Side-chain changes in a nanobody designed against a DUF721 protein

The target is a DUF721 domain-containing protein from Thiomonas.

Target sequence: MRAINSHARNDRFSLLLHREAAGAVARDEALLVRAEAILRSWKQSNGINACRDWDEWLSLIARGPSVVVQVMVSEDEYATRLRQSSPFSVLVPPRKRWALLKEAKHEQGAA

Starting nanobody, numbered sequentially rather than by an antibody scheme: QVQLVESGGGLVQAGDSLRLACAASGITGGTVIMGWFRQAPGKEREYIARISLSEGSTYYADSVKGRYTISRDNAKNTAYLQMNSLKPEDTANYYCAAFQVYPRGGREIYSDYWGQGTQVTVSS

Here is the predicted structure of the unmutated complex.
């Protein structure tokens, strides 16, 4: 396995974070409502500077938990872009986030 | 101090309707979404509906879509859940929750509040 550049590292860490968050949402769908509240707070705070991807996340949330979880863990280019603006990464506890960061770095260093 | 008070639960027959209310006090500022969840004995808590207090947008789980309607009264900070065509499988303890995000100092404060629950029992 070849070394991953810094953009690929960030995408991999984000995917690992979202796999963890997706599991949490599947076990406790209240976290989906928390994520929506975060998105709406971001939009309110940023006004005309709000990220367009936040509306895409809100649209997915409105379709239900299954659709959201599928996008969170998808490896396609669309999902990879959306994870950069995601409200779900904050749902991962700090200890787990640290462990996943280490995992993403280890994968980079292993060939 | 934030408090959520549910009311309106009870014992009803299959096919009946009930209206639950969740009155929130002490919530000031921020972005707030109110939701309803239910938990039957021995089962995991189920997310069933929510409403954004600011925009009025709603969501319903498939298990209740078409039978339940969530609404709001922002003057009273209250969410309502109208439950129609009730079935025995709707028997559960129903919980209201409020999900608040409040900006402070370039960071966001995230607060979740839960009611004590109100029992709905639907006999066949």
């Amino acid at each position: 396995m070849r070394a991953i550049n810094s953009h690929a590292r960030n995408d991999r860490f984000s995917l690992l974070l979202h796999r963890e968050a997706a599991g949490a949402v599947a076990r406790d769908e209240a976290l989906l409502v928390r994520a929506e509240a975060i998105l709406r707070s971001w939009k309110q705070s940023n006004g005309i500077n709000a990220c367009r991807d936040w509306d895409e996340w809100l649209s997915l949330i409105a379709r239900g938990p299954s659709v959201v979880v599928q996008v969170m863990v998808s490896e396609d280019e669309y999902a990879t872009r959306l994870r950069q603006s995601s409200p779900f990464s904050v749902l991962v506890p700090p200890r787990k986030r640290w462990a996943l960061l280490k995992e993403a770095k280890h994968e980079q260093g292993a060939a | 101090q934030v408090q959520l008070v549910e009311s309106g639960g009870g014992l009803v027959q299959a096919g009946d309707s009930l209206r639950l209310a969740c009155a929130a006090s002490g919530i000031t500022g921020g972005t707030v979404i109110m939701g309803w969840f239910r938990q039957a004995p021995g089962k995991e808590r189920e997310y069933i509906a929510r409403i954004s207090l600011s925009e009025g947008s709603t969501y319903y789980a498939d298990s209740v879509k078409g039978r339940y309607t969530i609404s709001r009264d922002n003057a009273k900070n209250t969410a309502y859940l109208q439950m129609n065509s009730l079935k025995p499988e709707d028997t559960a303890n129903y919980y209201c929750a409020a999900f608040q995000v409040y900006p402070r100092g370039g960071r966001e404060i995230y607060s979740d509040y839960w009611g004590q629950g109100t029992q709905v029992t639907v006999s066949s």

Every structure and outcome here comes from computation, not from measurement.

Compare the nanobody mutant Y110F with the starting design, our first incumbent: which binds the target more tightly?

Prediction: Neither; they look equivalent, and the incumbent stays. In CDR3, Y110 rests against target R34. Phenylalanine keeps that contact and adds target I38 and L91, suggesting that the ring can do without its hydroxyl.

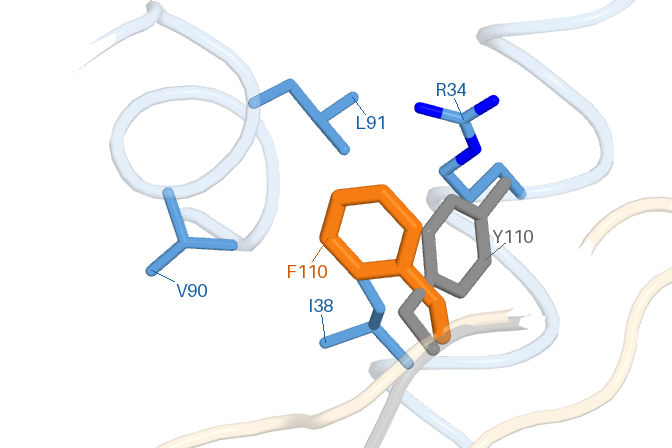
Y110F, with the old side chain in gray, the new one in orange, and target R34, I38, V90 and L91 in blue. Dashes in these pictures mark polar contacts in a single prediction; the discussion ignores those that don't recur across predictions.

Is R50Y/E108Q tolerated without loss of affinity?

Prediction: No, computed affinity falls sharply. In the incumbent, R50 of CDR2 forms a salt bridge with target E36, while E108 of CDR3 hydrogen-bonds to target S41 and W42. The mutant cannot be placed reliably on the target. Either lost charge could matter, as could the new ring.

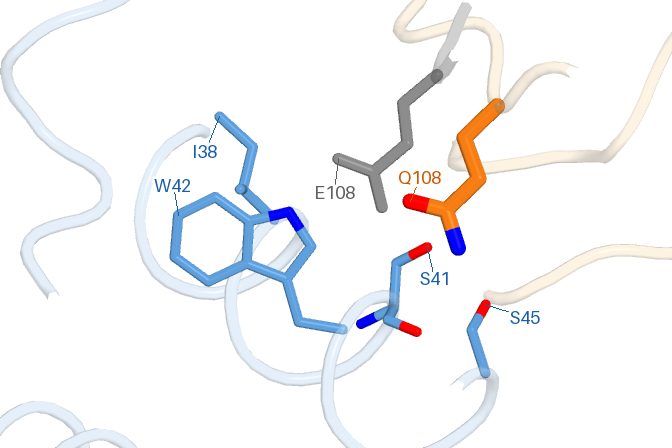
E108Q laid onto the incumbent's pose, beside target I38, S41, W42 and S45.

Does D112F leave binding increased, decreased or unchanged?

Prediction: Greatly decreased. D112 in CDR3 pairs with the positive charge of target R34, and the mutant has no convincing bound arrangement. A bulky, nonpolar ring may be hard to accommodate at this polar spot.

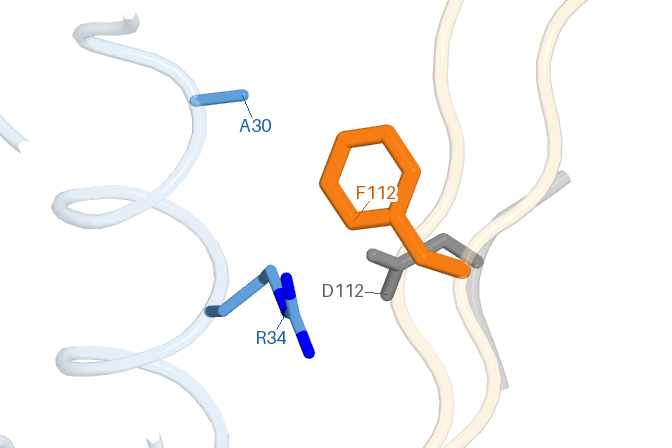
D112F beside target A30 and R34.

What happens to binding if we go with Y59L?

Prediction: It improves, and this mutant becomes the incumbent. Tyrosine at this CDR2 position touches target G64, in a loop, whereas leucine meets target A62, in the adjoining helix. A compact nonpolar side chain plausibly suits that alanine, though the swap of contacts does not by itself explain the gain.

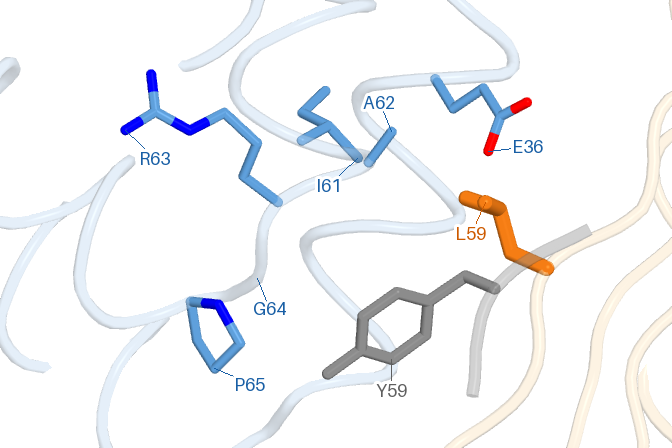
Y59L beside target E36 and the stretch from I61 to P65.

Which binds more tightly, the I33N mutant or the incumbent?

Prediction: The incumbent, by a wide margin. I33 in CDR1 lies against a target helix at V33, E36 and A37. With asparagine, no dependable complex emerges, probably because a polar amide is a poor partner for the valine and alanine.

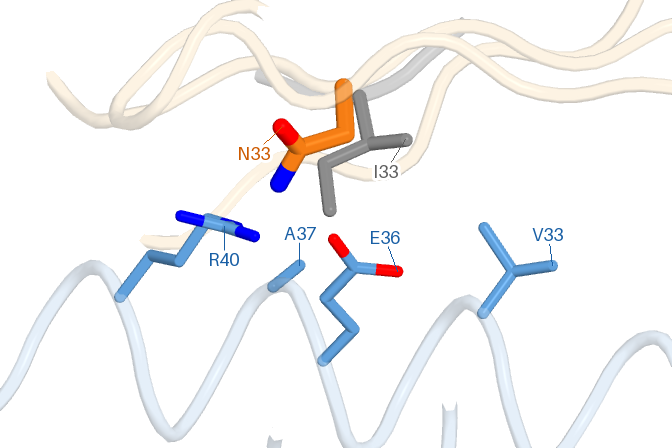
I33N laid onto the incumbent's pose, beside target V33, E36, A37 and R40.

Can the nanobody take R50H/L59M without losing affinity?

Prediction: No, much of the modelled affinity is lost. H50 still touches target V33 and E36, but a hydrogen bond to E36 replaces arginine's salt bridge. M59 keeps leucine's contact with target A62 and adds I61. The missing charge pair is the likelier cause, although neither change is tested alone.

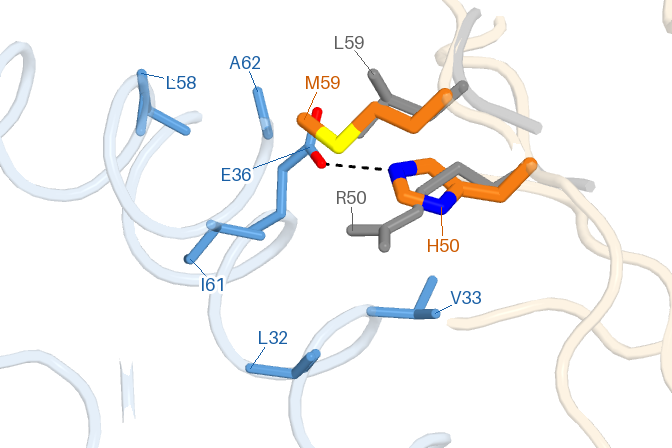
R50H/L59M with target residues including V33, E36, I61 and A62.

How would you classify binding after L59F/Y110Q: increased, decreased or unchanged?

Prediction: Decreased. F59 retains the contact with target A62 and reaches G64. Q110 touches target I38 instead of R34 and V90, and nanobody S52 now meets target R40. Losing the ring that lay along R34 may be the cost, but F59 could share the blame.

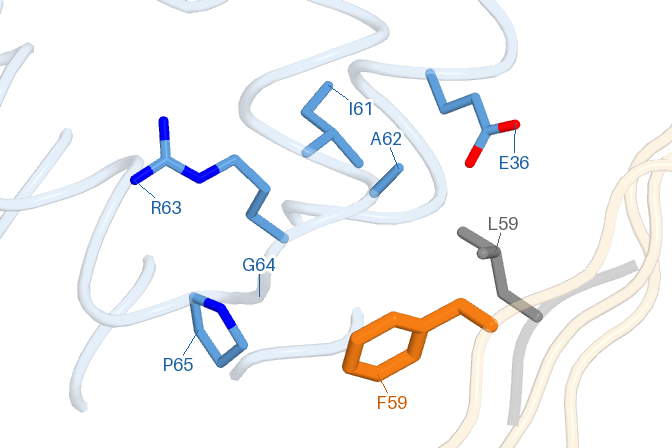
L59F with target A62, G64 and their neighbours.

What does V101L do to binding?

Prediction: Binding gets much weaker. Valine and leucine at this CDR3 position touch the same target residues, A37, I38 and S41, but the mutant loses the salt bridge from nanobody D112 to target R34. The longer side chain may crowd a snug site and displace the loop.

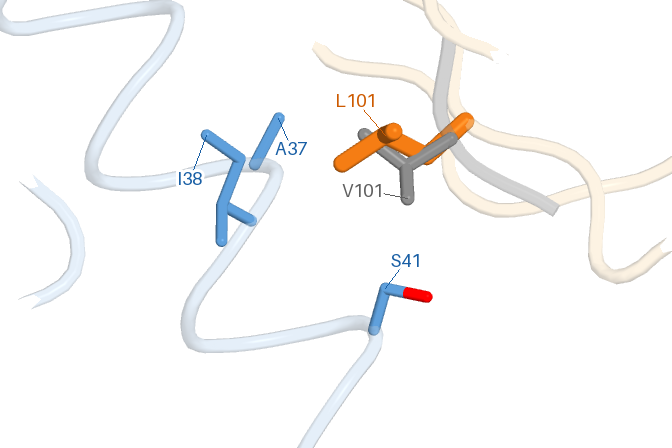
V101L against target A37, I38 and S41.

Set S54R beside the incumbent: which holds the target more tightly?

Prediction: The mutant, which becomes the incumbent and carries Y59L with it. S54 in CDR2 has no lasting contact, while arginine reaches target Q44. Nanobody T31 also gains a contact with target A37, and nanobody S52 with target R40. The extra reach seems to help settle this edge against the helix.

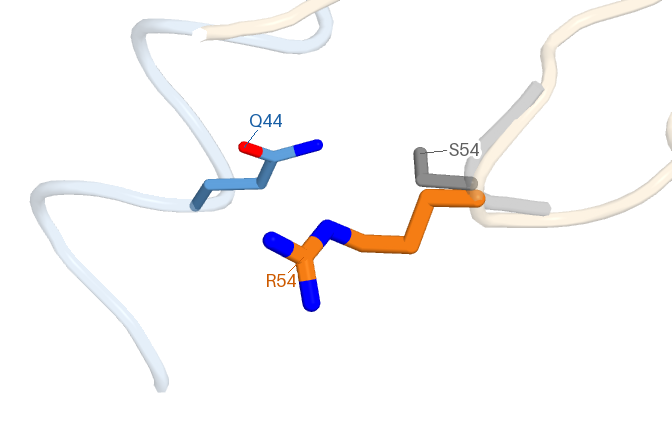
S54R beside target Q44.

Is affinity preserved with S52A/L59Y?

Prediction: Yes, and expected affinity even improves, making this the incumbent. A52 in CDR2 sits against target R40, as serine did. The restored Y59 trades target A62 for G64 and P65. Framework Y47 also gains target P65, while nanobody R50 loses target V33. Since leucine was preferred at 59 earlier, alanine may supply the benefit or alter how tyrosine fits; this pair does not separate the two.

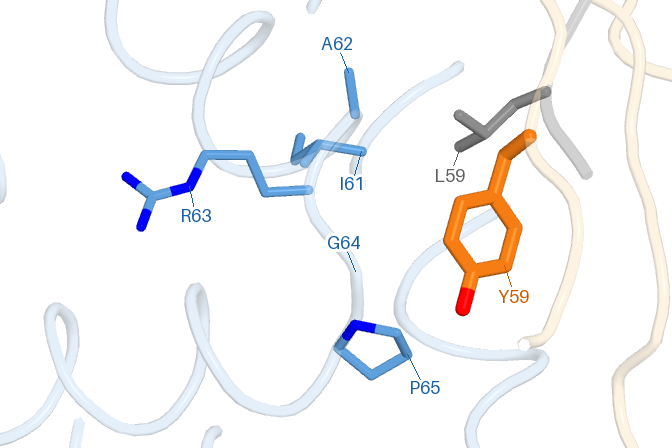
L59Y beside target residues I61 to P65.

Is binding increased, decreased or unchanged by F99M?

Prediction: Decreased, and steeply. Like F99 in CDR3, methionine touches target A30, V33 and R34, though nanobody Y59 loses target P65. These contacts hardly explain so large a drop. Perhaps a flexible chain covers the patch less well than a flat, rigid ring.

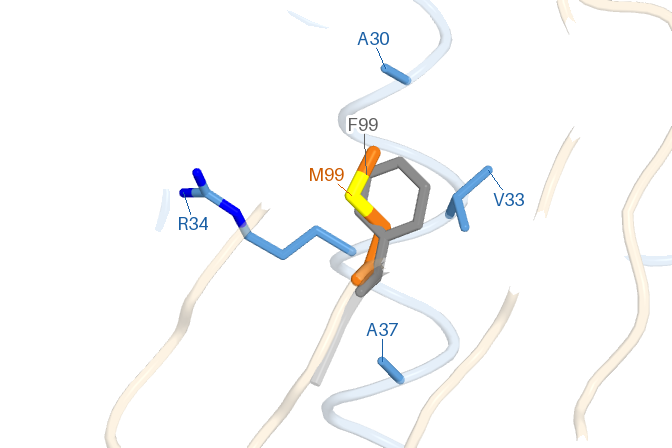
F99M against target A30, V33, R34 and A37.

What happens to binding with F99Y?

Prediction: It gets far weaker. Of phenylalanine's packing partners, tyrosine keeps only target V33. Nanobody Y110 gains a hydrogen bond to target R34, but nanobody Y47 and Y59 lose their hold on the target's G64 and P65 region. The largely nonpolar site probably cannot house the hydroxyl without shifting the binder.

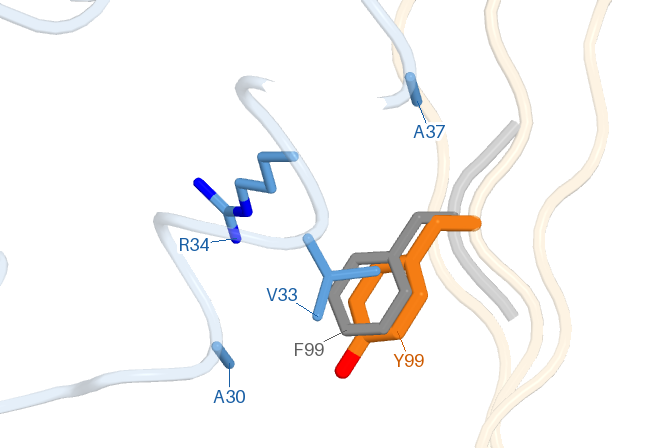
F99Y against target A30, V33, R34 and A37.

Between R54S/Q100E and the incumbent, which is the tighter binder?

Prediction: The incumbent. S54 gives up arginine's contact with target Q44 and only grazes R40, and nanobody E55 no longer packs against that same R40. Position 100 in CDR3 has no stable contact either way. The decline fits the earlier gain from S54R, although the added negative charge may contribute.

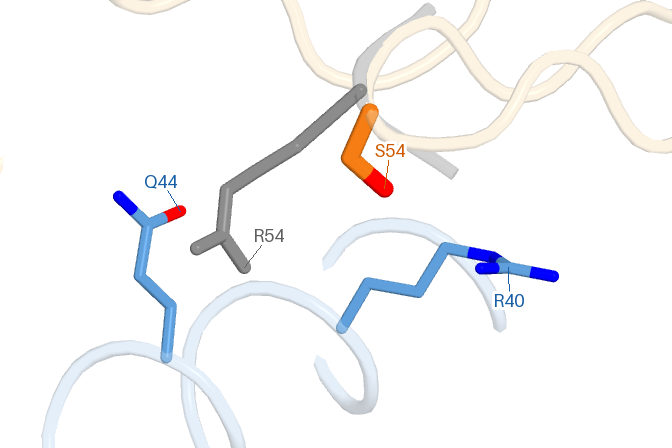
R54S beside target R40 and Q44.

Is D112T tolerated without loss of affinity?

Prediction: Yes, with computed affinity about the same, so the incumbent stays. The salt bridge to target R34 dwindles to a glancing touch. That bridge therefore looks dispensable here, which suggests that D112F suffered mainly from its large hydrophobic ring.

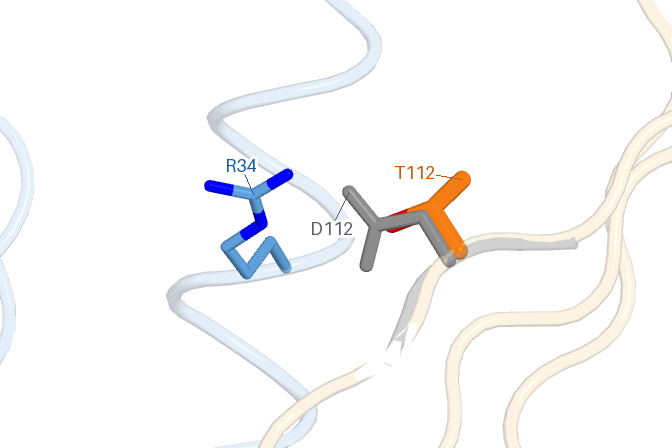
D112T beside target R34.

Does E55Q/Y110L increase binding, decrease it or leave it unchanged?

Prediction: Binding decreases. Q55 in CDR2 still lies against target R40 but lacks glutamate's salt bridge. L110 keeps target R34 and loses V90. Nanobody Y47 and R54 also part from target P65 and Q44, respectively. The lost charge, the lost ring or both could be responsible.

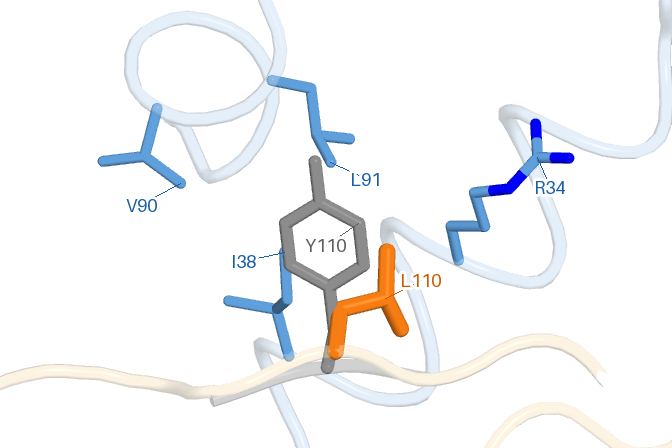
Y110L among target R34, I38, V90 and L91.

What becomes of binding if we choose A52G?

Prediction: It weakens greatly. Glycine lacks the methyl group that met target R40. Nanobody Y47 and Y59 also lose target P65, and nanobody R54 loses target Q44. Such widespread losses suggest that glycine loosens CDR2 as well as leaving a gap.

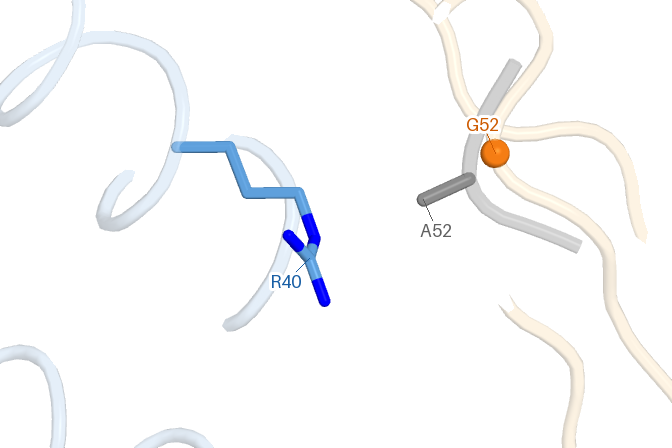
A52G beside target R40.

The best design overall is S52A/S54R, with position 59 back at its original tyrosine. It is predicted to bind far better than the starting nanobody.

Final sequence: QVQLVESGGGLVQAGDSLRLACAASGITGGTVIMGWFRQAPGKEREYIARIALREGSTYYADSVKGRYTISRDNAKNTAYLQMNSLKPEDTANYYCAAFQVYPRGGREIYSDYWGQGTQVTVSS

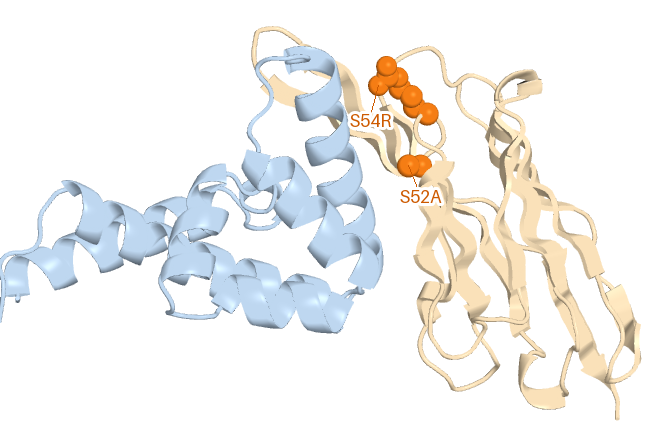
The final complex, with the target in pale blue, the nanobody in pale orange, and the S52A/S54R side chains as orange spheres.

The predictions favor a binder that covers the target's helical surface from A30 to S41 with closely fitted nonpolar side chains: isoleucine at 33, phenylalanine at 99 and valine at 101. Around these, they favor keeping nanobody R50 opposite target E36, E55 opposite target R40, E108 by target S41 and W42, and an aromatic ring at 110 along target R34, although the losses at these positions all come from paired changes. In CDR2, the preferred design has a small alanine at 52 against target R40 and a long arginine at 54 reaching target Q44.

There is some latitude in the nanobody at 59, where leucine and tyrosine each appear in an improved design, and at 112, where threonine can replace aspartate. The predictions argue against a polar amide at 33, a flexible chain or added hydroxyl at 99, extra length at 101, a bulky ring at 112 and glycine at 52.